Engineer: A target tryptophan sits among aromatic neighbours at this nanobody's site on a pentapeptide repeat-containing protein.

The target is: MEKAPLSIKFPLSEQKGADYSDIDRIHLRKIAETSKVISPQEFQSILKNHQKFLKLDGGGGQWQTMNINGIILGIYLSKQSIPGQAILNNLQLDNLTLTGKFLPYANLVGILAENCDWNKVNLNHSLITDAMCQGTSFMGASCIGTDFSRSDLRRCSFRDANLKYADFENCNLEDADFTGARLEHARFPGAILKNVTY

The starting nanobody is: QVKLEESGGGLVQAGGSLRLSCAASGRTSRILLMGWFRQTPGKERELVAAILWSDGGTHYADSVKGRFTISRDNAKSTVYLQMNSLKPEDTAVYYCAAVLRGDFLSYWGPGTQVTVSS

Here is the predicted structure of the unmutated complex.
């Protein structure tokens, strides 16, 4: 049981006093009030810096990488802040093209990205919590180890997406489509799974 | 956020064994991977072993293969490093690390000293 965003639910011992629709509405209003838009040029600069961040010799930190069961995993060795990481938190992203972009290890907390085409995006190991992504397509996307917790993902398509190790804790996934998705070790505690296709 | 605390270090003769433990607390349900690194003065931390939390897949540095075994107990949110056939060159501070789903910053314990005397 916890305070939750639009993905809430829940009834963990279910159903105390608060009307969950009211909580969803309040949370949604807060997201809309705080979202910012960035230009495509600013976005391209963020992507460029992110690529530097991902390299061992150019991003201001070191990665220890390894391959376990076919999954490439990184442990970032620097004890300090992470220069160059894509920080897109609290942004409205529906004016931008993310289809096919390579954005592993990115920070997308609290984004507004409804009805977007994010097909084939790579968001492996990214943080996408408390996000509002209703109707967005992740068809063919790679979201290995991605944390979607507490996000509104109603009507999203995850068709053929790689979601191994992804975390959907407390997400609203009503009407989401997981047909063909790879879900090994994905987590769904507290998620709303009404009318989910798989 | 997770907090890590190592235990089990100490002094041991070459050829001996030690077992390190690292207990995680906090948001442990989100752990993706835990591992062990070691560091000697004046050198960078080097990977020793790592374990993928949910399925138990492992990775070992070449220098410890066959001598060290990493394991975990998910119910106790604890990772272990069984160190056998210890050599003086294994002397180091051993650090536990954890990586959470969606979070690339590693969480580190304060470290535990392992000293292998000849």
């Amino acid at each position: 049981m916890e305070k939750a965003p639009l993905s809430i639910k829940f009834p963990l011992s279910e159903q105390k006093g608060a009307d969950y629709s009211d909580i969803d509405r309040i949370h949604l209003r807060k997201i809309a009030e705080t979202s910012k838009v960035i230009s495509p040029q600013e976005f391209q600069s963020i992507l460029k810096n992110h690529q530097k961040f991902l390299k061992l010799d150019g991003g201001g930190g070191q990665w220890q990488t390894m391959n376990i069961n076919g999954i490439i995993l990184g442990i970032y060795l620097s004890k300090q802040s992470i220069p160059g990481q894509a920080i897109l938190n609290n942004l409205q992203l529906d004016n931008l093209t993310l289809t096919g972009k390579f954005l592993p290890y990115a920070n997308l907390v609290g984004i507004l990205a409804e009805n977007c085409d994010w097909n084939k995006v790579n968001l492996n190991h990214s943080l996408i919590t408390d996000a509002m992504c209703q109707g967005t397509s992740f068809m063919g996307a790679s979201c290995i180890g991605t944390d979607f917790s507490r996000s509104d993902l109603r009507r999203c398509s995850f068709r053929d997406a790689n979601l191994k190790y992804a975390d959907f804790e407390n997400c609203n996934l009503e009407d989401a489509d997981f047909t063909g998705a790879r879900l090994e070790h994905a987590r769904f505690p507290g998620a709303i799974l009404k009318n989910v296709t798989y | 956020q997770v907090k890590l605390e190592e235990s089990g270090g100490g002094l041991v003769q070459a050829g001996g064994s030690l077992r390190l433990s690292c207990a995680a607390s906090g948001r442990t349900s989100r752990i993706l991977l835990m591992g062990w690194f070691r560091q000697t003065p004046g050198k960078e931390r080097e990977l020793v072993a790592a374990i993928l939390w949910s399925d138990g897949g492992t990775h070992y540095a070449d220098s410890v293969k066959g001598r060290f075994t990493i394991s975990r107990d998910n119910a106790k949110s604890t990772v272990y490093l069984q160190m056998n056939s210890l050599k003086p060159e294994d002397t180091a501070v051993y650090y536990c690390a954890a990586v959470l789903r969606g979070d690339f910053l590693s969480y580190w314990g304060p470290g535990t000293q392992v000293t292998v005397s000849s």

Analyst: All structures and binding effects here are computed and would need testing in the laboratory. Numbering is sequential along each chain. The reference is the best design so far, and each candidate is built from it.

Engineer: In the binder, CDR2 Asp55 hydrogen-bonds to target Asn69 and Tyr165. In CDR3, Val99 touches target Ile75, and Phe104 fills the pocket around that tryptophan, Trp63. With p.Asp55Thr + p.Val99Leu + p.Phe104Tyr, would binding remain the same?

Analyst: No, predicted binding drops sharply, and no reliable pose emerges. A buried tyrosine hydroxyl might be costly, but the edits cannot be separated.

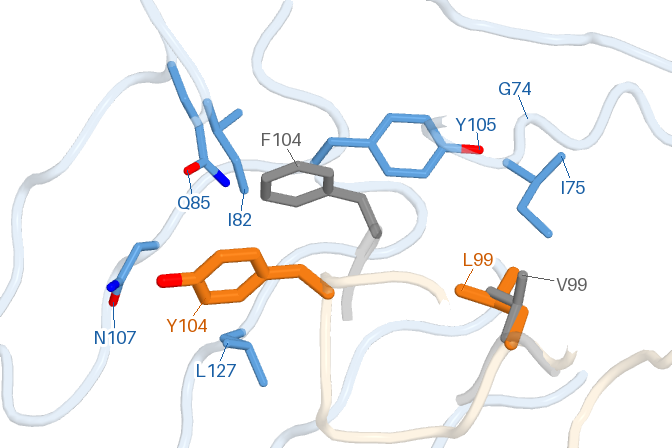
Binder p.Phe104Tyr and p.Val99Leu near target Ile75, Ile82 and Tyr105, with old side chains gray, new ones orange and target residues blue. Only one of the repeated predictions is pictured each time, with dashes for its possible hydrogen bonds; the text follows the consensus of the predictions, so the two can differ.

Engineer: Binder Arg101, in CDR3, hydrogen-bonds to the backbone of target Tyr165 and His185 and lies against Asp167 and Arg187. True or false: p.Arg101Ser weakens binding.

Analyst: True, it is predicted to bind less well. Serine makes no lasting contact, the pose shifts, and binder Arg30 loses its salt bridge to target Asp147. Arginine's reach probably anchors the loop, despite the like charge nearby.

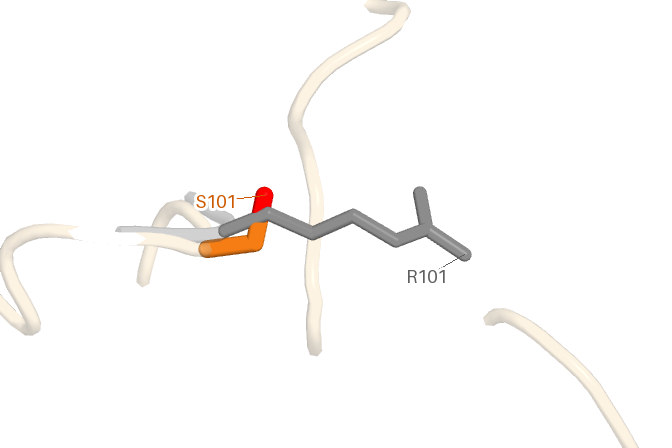
Binder p.Arg101Ser, with the old binder laid onto the new pose and no target residue close enough to draw.

Engineer: Binder Ser54, in CDR2, hydrogen-bonds to target His185. Would p.Ser54Ala bind better or worse?

Analyst: Better, by the prediction, so it becomes the reference. Alanine rests against target Tyr165 and His185. A methyl group may suit those rings better than a hydroxyl that must shed water to bind.

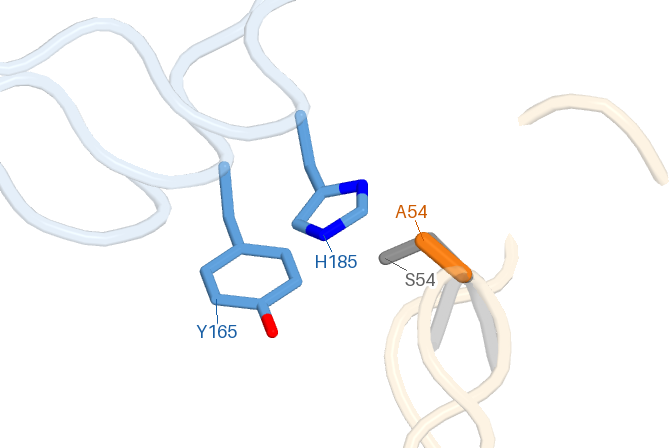
Binder p.Ser54Ala beside target Tyr165 and His185.

Engineer: Binder Leu32, in CDR1, touches target Leu73 and Tyr165, while binder Asp55 and Phe104 keep their hydrogen bonds and pocket. Does p.Leu32Phe + p.Asp55Pro + p.Phe104Val compromise binding?

Analyst: Yes, modelled binding suffers. Binder Phe32 adds target His125, and Pro55 bonds through its backbone to target Tyr165 and His185, but Val104 misses target Trp63 and Gln85. An underfilled pocket is plausible, though no edit is isolated.

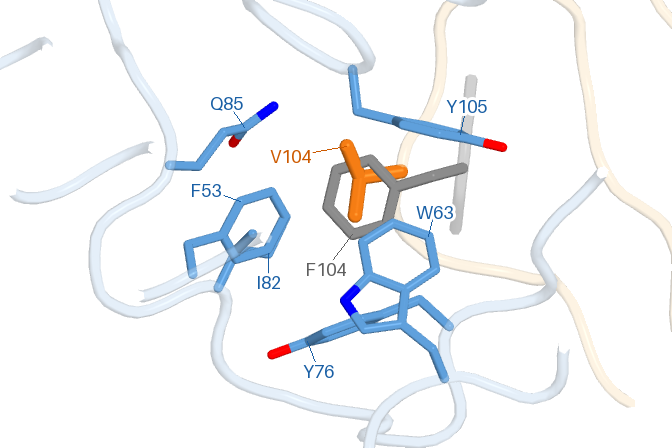
Binder p.Phe104Val among target Phe53, Trp63, Tyr76 and Ile82.

Engineer: Binder Thr58, in CDR2, grazes target Ile68, and Ser106, in CDR3, brushes target Ile75 and Tyr76. What happens with p.Thr58Ile + p.Ser106Phe?

Analyst: Predicted binding decreases. Binder Ile58 stays peripheral and Phe106 finds no stable partner. Binder Leu33 loses target Ile75, and framework Phe37 and Leu47 lose target Gln64, so the added bulk may disturb neighbouring packing.

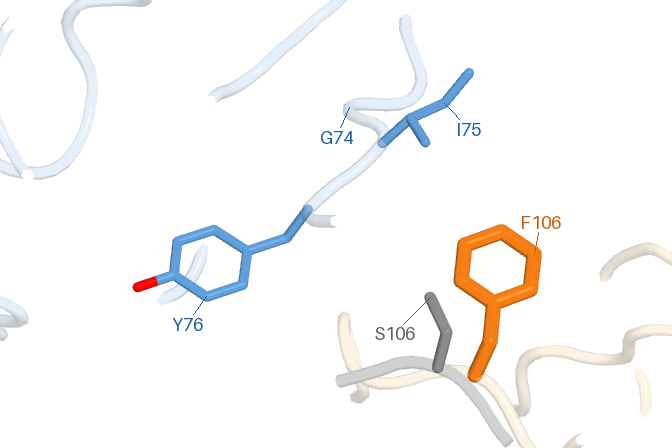
Binder p.Ser106Phe near target Gly74, Ile75 and Tyr76.

Engineer: Binder Leu52, in CDR2, lies against target Ile68 and Leu73, and CDR3 Asp103 skims target His125. Does binding rise after p.Leu52Asp + p.Asp103Leu?

Analyst: No, it falls steeply in the prediction, leaving no trustworthy pose. Burying a carboxylate against hydrophobic side chains is a likely cost, although the other edit may contribute.

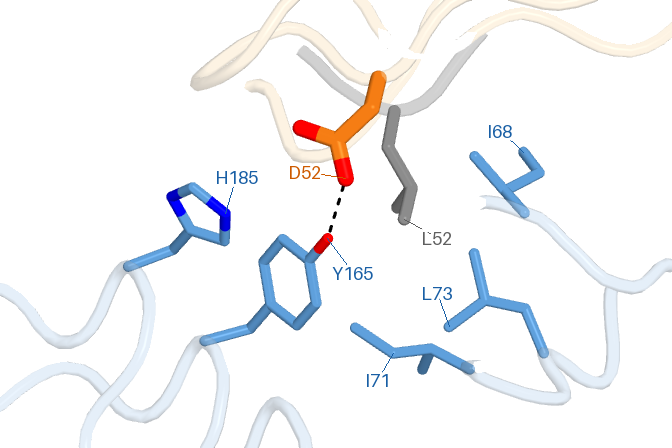
Binder p.Leu52Asp near target Ile68, Ile71 and Leu73.

Engineer: Besides binder Leu52 on that patch and Val99 on target Ile75, CDR2 Gly57 just reaches target Ile68 and Asn69. Would p.Leu52Asn + p.Gly57Ala + p.Val99Ala leave binding unchanged?

Analyst: No, it is expected to decrease. Binder Asn52 trades its hydrophobic contacts for a hydrogen bond to target Tyr165, Ala57 meets target Asn69, and Ala99 shifts to target Leu73. Lost nonpolar packing may outweigh these gains.

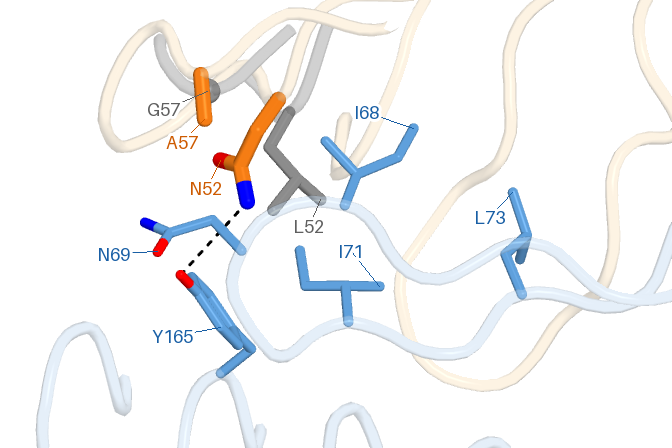
Binder p.Leu52Asn and p.Gly57Ala near target Ile68, Asn69, Leu73 and Tyr165.

Engineer: Return to binder Leu32, against target Leu73 and Tyr165, and Phe104 in its pocket. True or false: p.Leu32Phe + p.Phe104Met binds less well.

Analyst: True, as modelled. Binder Phe32 again adds target His125, while Met104 keeps only target Ile82 and Tyr105. The pocket probably prefers a ring, but both this and the valine candidate carry p.Leu32Phe, which could share the blame.

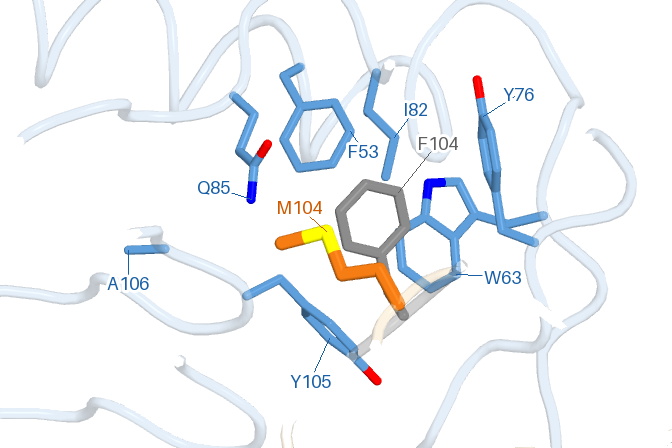
Binder p.Phe104Met among target Trp63, Tyr76, Ile82 and Tyr105.

Engineer: Binder Val99 contacts target Ile75, and Ser106 only brushes Ile75 and Tyr76. Is p.Val99Thr + p.Ser106Pro better or worse?

Analyst: Better in the prediction, and both edits carry forward. Both new side chains rest on target Ile75, and binder Phe104 gains a backbone hydrogen bond with target Tyr76. Proline may stiffen CDR3 in a useful shape while threonine preserves valine's branching, but their contributions are unresolved.

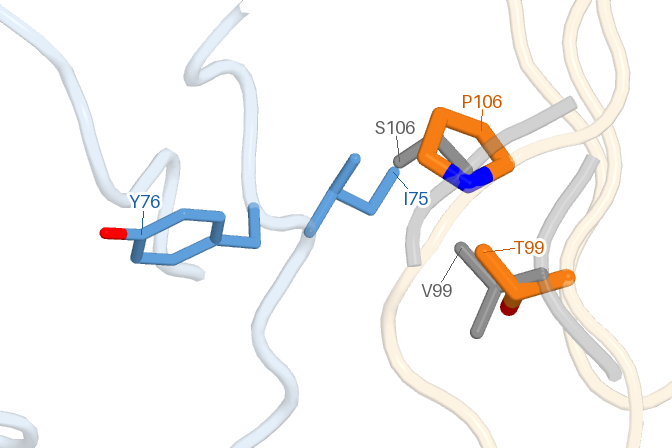
Binder p.Ser106Pro and p.Val99Thr beside target Ile75 and Tyr76.

Engineer: Binder Asp55 now bonds to target Tyr165, Arg101 holds the backbone of target Tyr165 and His185, and Asp103 grazes target Tyr105 and His125. Does p.Asp55Glu + p.Arg101Trp + p.Asp103Thr compromise binding?

Analyst: Yes, severely, according to the prediction. Binder Glu55 reaches target Asn69 and Thr103 stays marginal. Trp101 packs broadly but lacks the bond to target His185, and CDR1 loses links to target Glu169 and Arg187. The extra packing may not repay those polar losses.

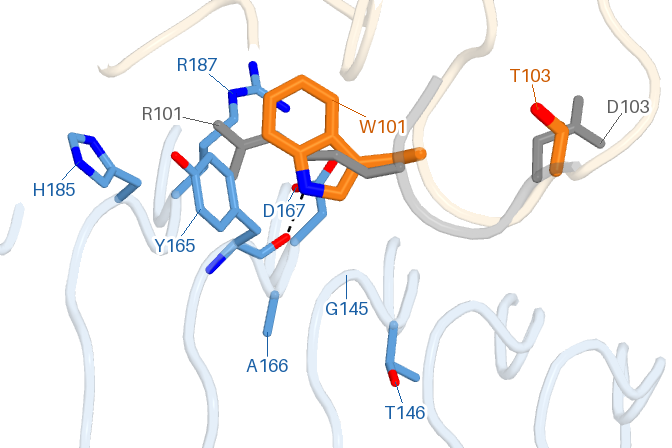
Binder p.Arg101Trp and p.Asp103Thr near target Tyr165, Asp167, His185 and Arg187.

Engineer: Binder Arg27, in CDR1, forms a salt bridge with target Glu169, and CDR3 Gly102 bonds backbone to backbone with target Gly145. What follows from p.Arg27His + p.Gly102Val?

Analyst: Computed binding decreases greatly. Binder His27 has no settled partner, and Val102 presses against target His125, Leu127 and Asp147 without the backbone bond. A side chain here probably blocks close approach, though either edit could matter.

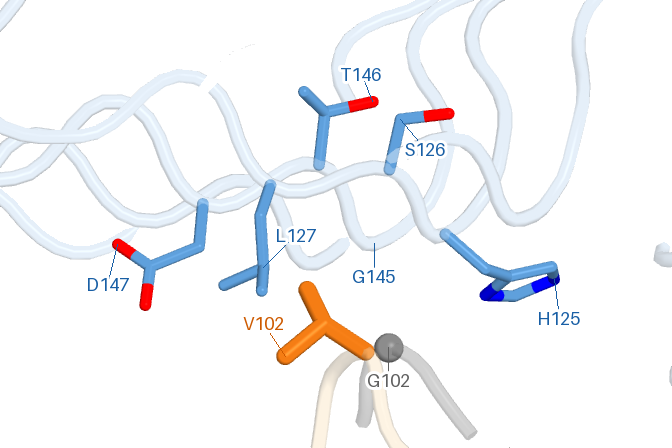
Binder p.Gly102Val near target His125, Leu127, Gly145 and Asp147.

Engineer: Binder Arg30, in CDR1, forms salt bridges with target Asp147, Asp167 and Glu169. Binder Leu52 touches target Ile68 and Leu73, while its neighbour Trp53 has no regular contact. Does binding rise after p.Arg30Lys + p.Leu52Val + p.Trp53Thr?

Analyst: Yes, predicted binding rises, making this the reference. Binder Lys30 keeps the salt bridges, Val52 sits against target Ile68 and Tyr165, and Thr53 remains unengaged. Positive charge and nonpolar packing are preserved, but the contacts don't reveal which edit helps.

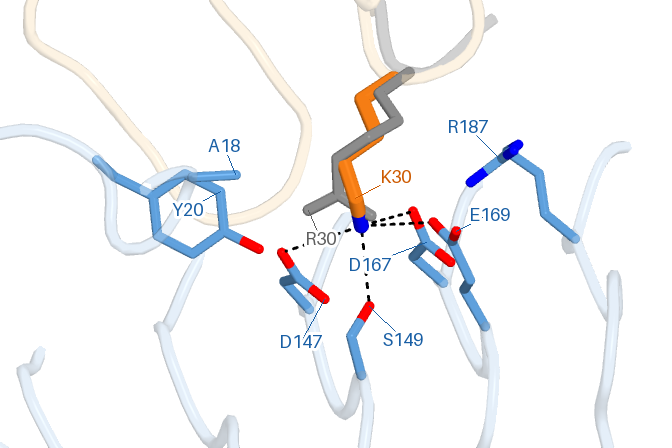
Binder p.Arg30Lys near target Asp147, Ser149, Asp167 and Glu169.

Engineer: Binder Gly102 still has its backbone bond to target Gly145. If p.Gly102Gln were the only difference, would binding stay the same?

Analyst: No, a large decrease is predicted. Glutamine contacts target Leu127 and Asp147, but the backbone bond disappears. With the valine candidate, this suggests the position needs glycine's small size or backbone freedom.

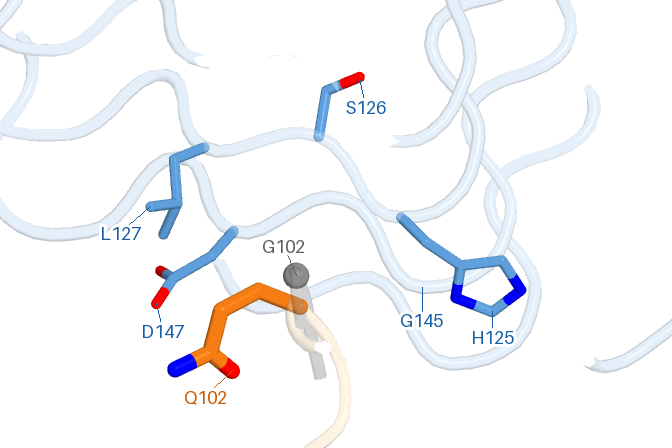
Binder p.Gly102Gln near target Leu127, Gly145 and Asp147.

Engineer: Binder Arg27 pairs with target Glu169 and lies near target Arg150. True or false: p.Arg27Phe weakens binding.

Analyst: False, it is predicted to bind about as well, and the reference stays. Phenylalanine makes no persistent contact, so losing the salt bridge may be offset by relieving repulsion. That also points toward p.Gly102Val as the costlier partner of p.Arg27His.

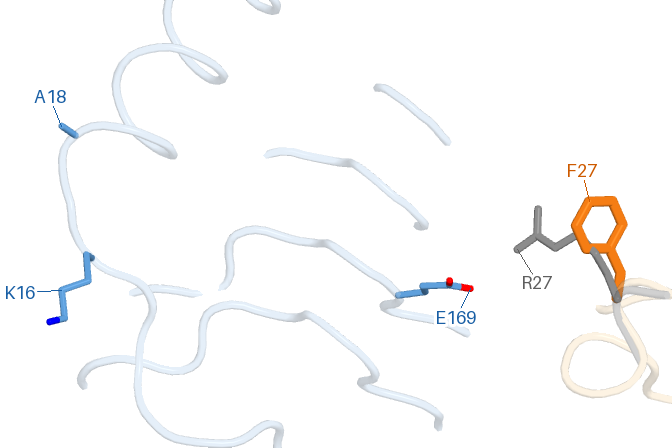
Binder p.Arg27Phe near target Lys16, Ala18 and Glu169.

Engineer: Binder Arg101 retains its bonds to the target backbone, and Leu105, also in CDR3, touches target Tyr76 and Ile82. Is p.Arg101Leu + p.Leu105Phe better or worse?

Analyst: Far worse, as computed. Binder Phe105 adds target Ser78 and Lys79, while Leu101 touches target Gly145, Tyr165 and Asp167 without hydrogen bonding. Serine, tryptophan and leucine all lose the bond to target His185, which may matter, though only serine is tested alone.

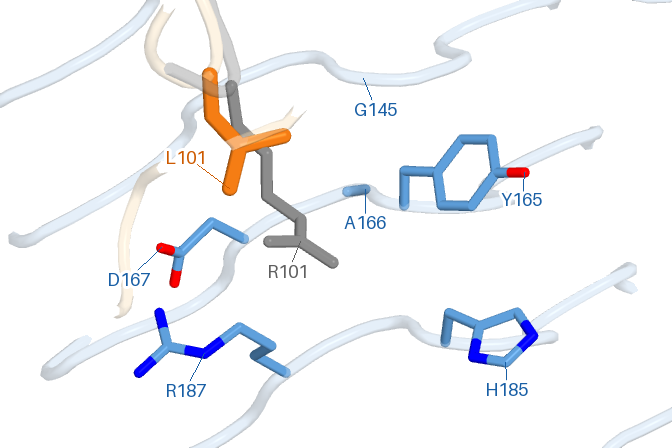
Binder p.Arg101Leu near target Tyr165, Asp167, His185 and Arg187.

Engineer: Binder Thr99 rests on target Ile75. Does p.Thr99Gly compromise binding?

Analyst: Yes, predicted binding weakens. That contact vanishes, binder Leu32 loses target Leu73, and binder Ala54 loses target Tyr165. A compact branched side chain may support the surrounding loops.

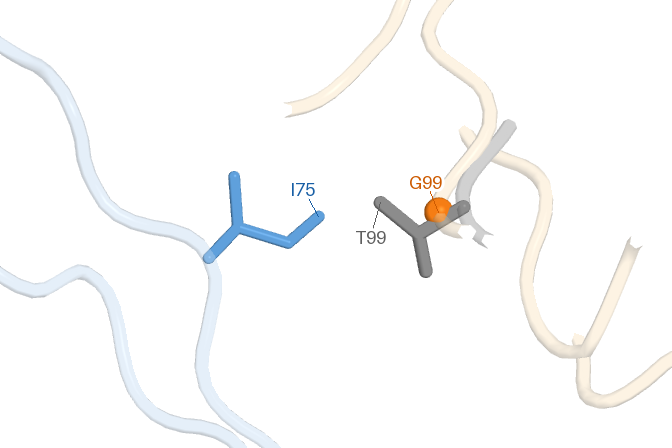
Binder p.Thr99Gly beside target Ile75.

Engineer: Which design is best overall, and what does this target want?

Analyst: It carries p.Arg30Lys + p.Leu52Val + p.Trp53Thr + p.Ser54Ala + p.Val99Thr + p.Ser106Pro, and is predicted to bind far better than the start, with a confidently modelled interface.

Its sequence is: QVKLEESGGGLVQAGGSLRLSCAASGRTSKILLMGWFRQTPGKERELVAAIVTADGGTHYADSVKGRFTISRDNAKSTVYLQMNSLKPEDTAVYYCAATLRGDFLPYWGPGTQVTVSS

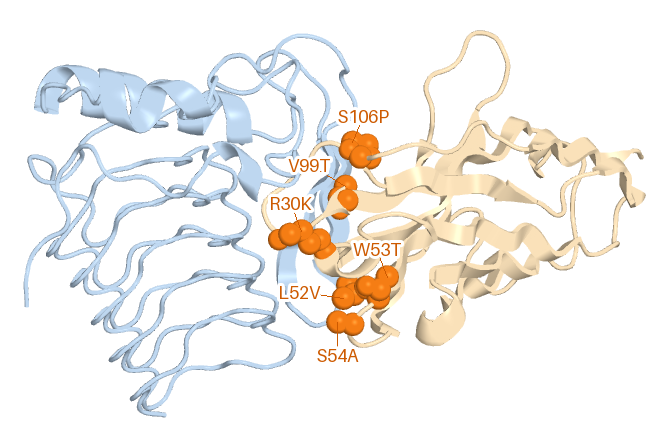
The final complex, with the target pale blue, the binder pale orange and side chains that differ from the start as orange spheres.

The predictions favor a CDR3 with Arg101 reaching the backbone of target Tyr165 and His185, Gly102 close against target Gly145, and Phe104 filling the pocket of target Phe53, Trp63, Tyr76 and Tyr105. Compact binder Thr99 and Pro106 suit target Ile75, beside framework contacts from binder Phe37, Leu47 and Trp108.

Elsewhere they favor a positive charge at binder position 30, facing target Asp147, Asp167 and Glu169, and modest nonpolar side chains at binder positions 52 and 54, around target Ile68, Tyr165 and His185. The salt bridge from binder position 27 appears dispensable.

In the binder, single edits argue against adding a side chain at 102, shortening Arg101 or emptying position 99. Combined edits argue, less firmly, against polar residues at 52, bulk at 106 and replacing Phe104. Extra contacts are generally not favored when they come at the cost of hydrogen bonds to the target backbone.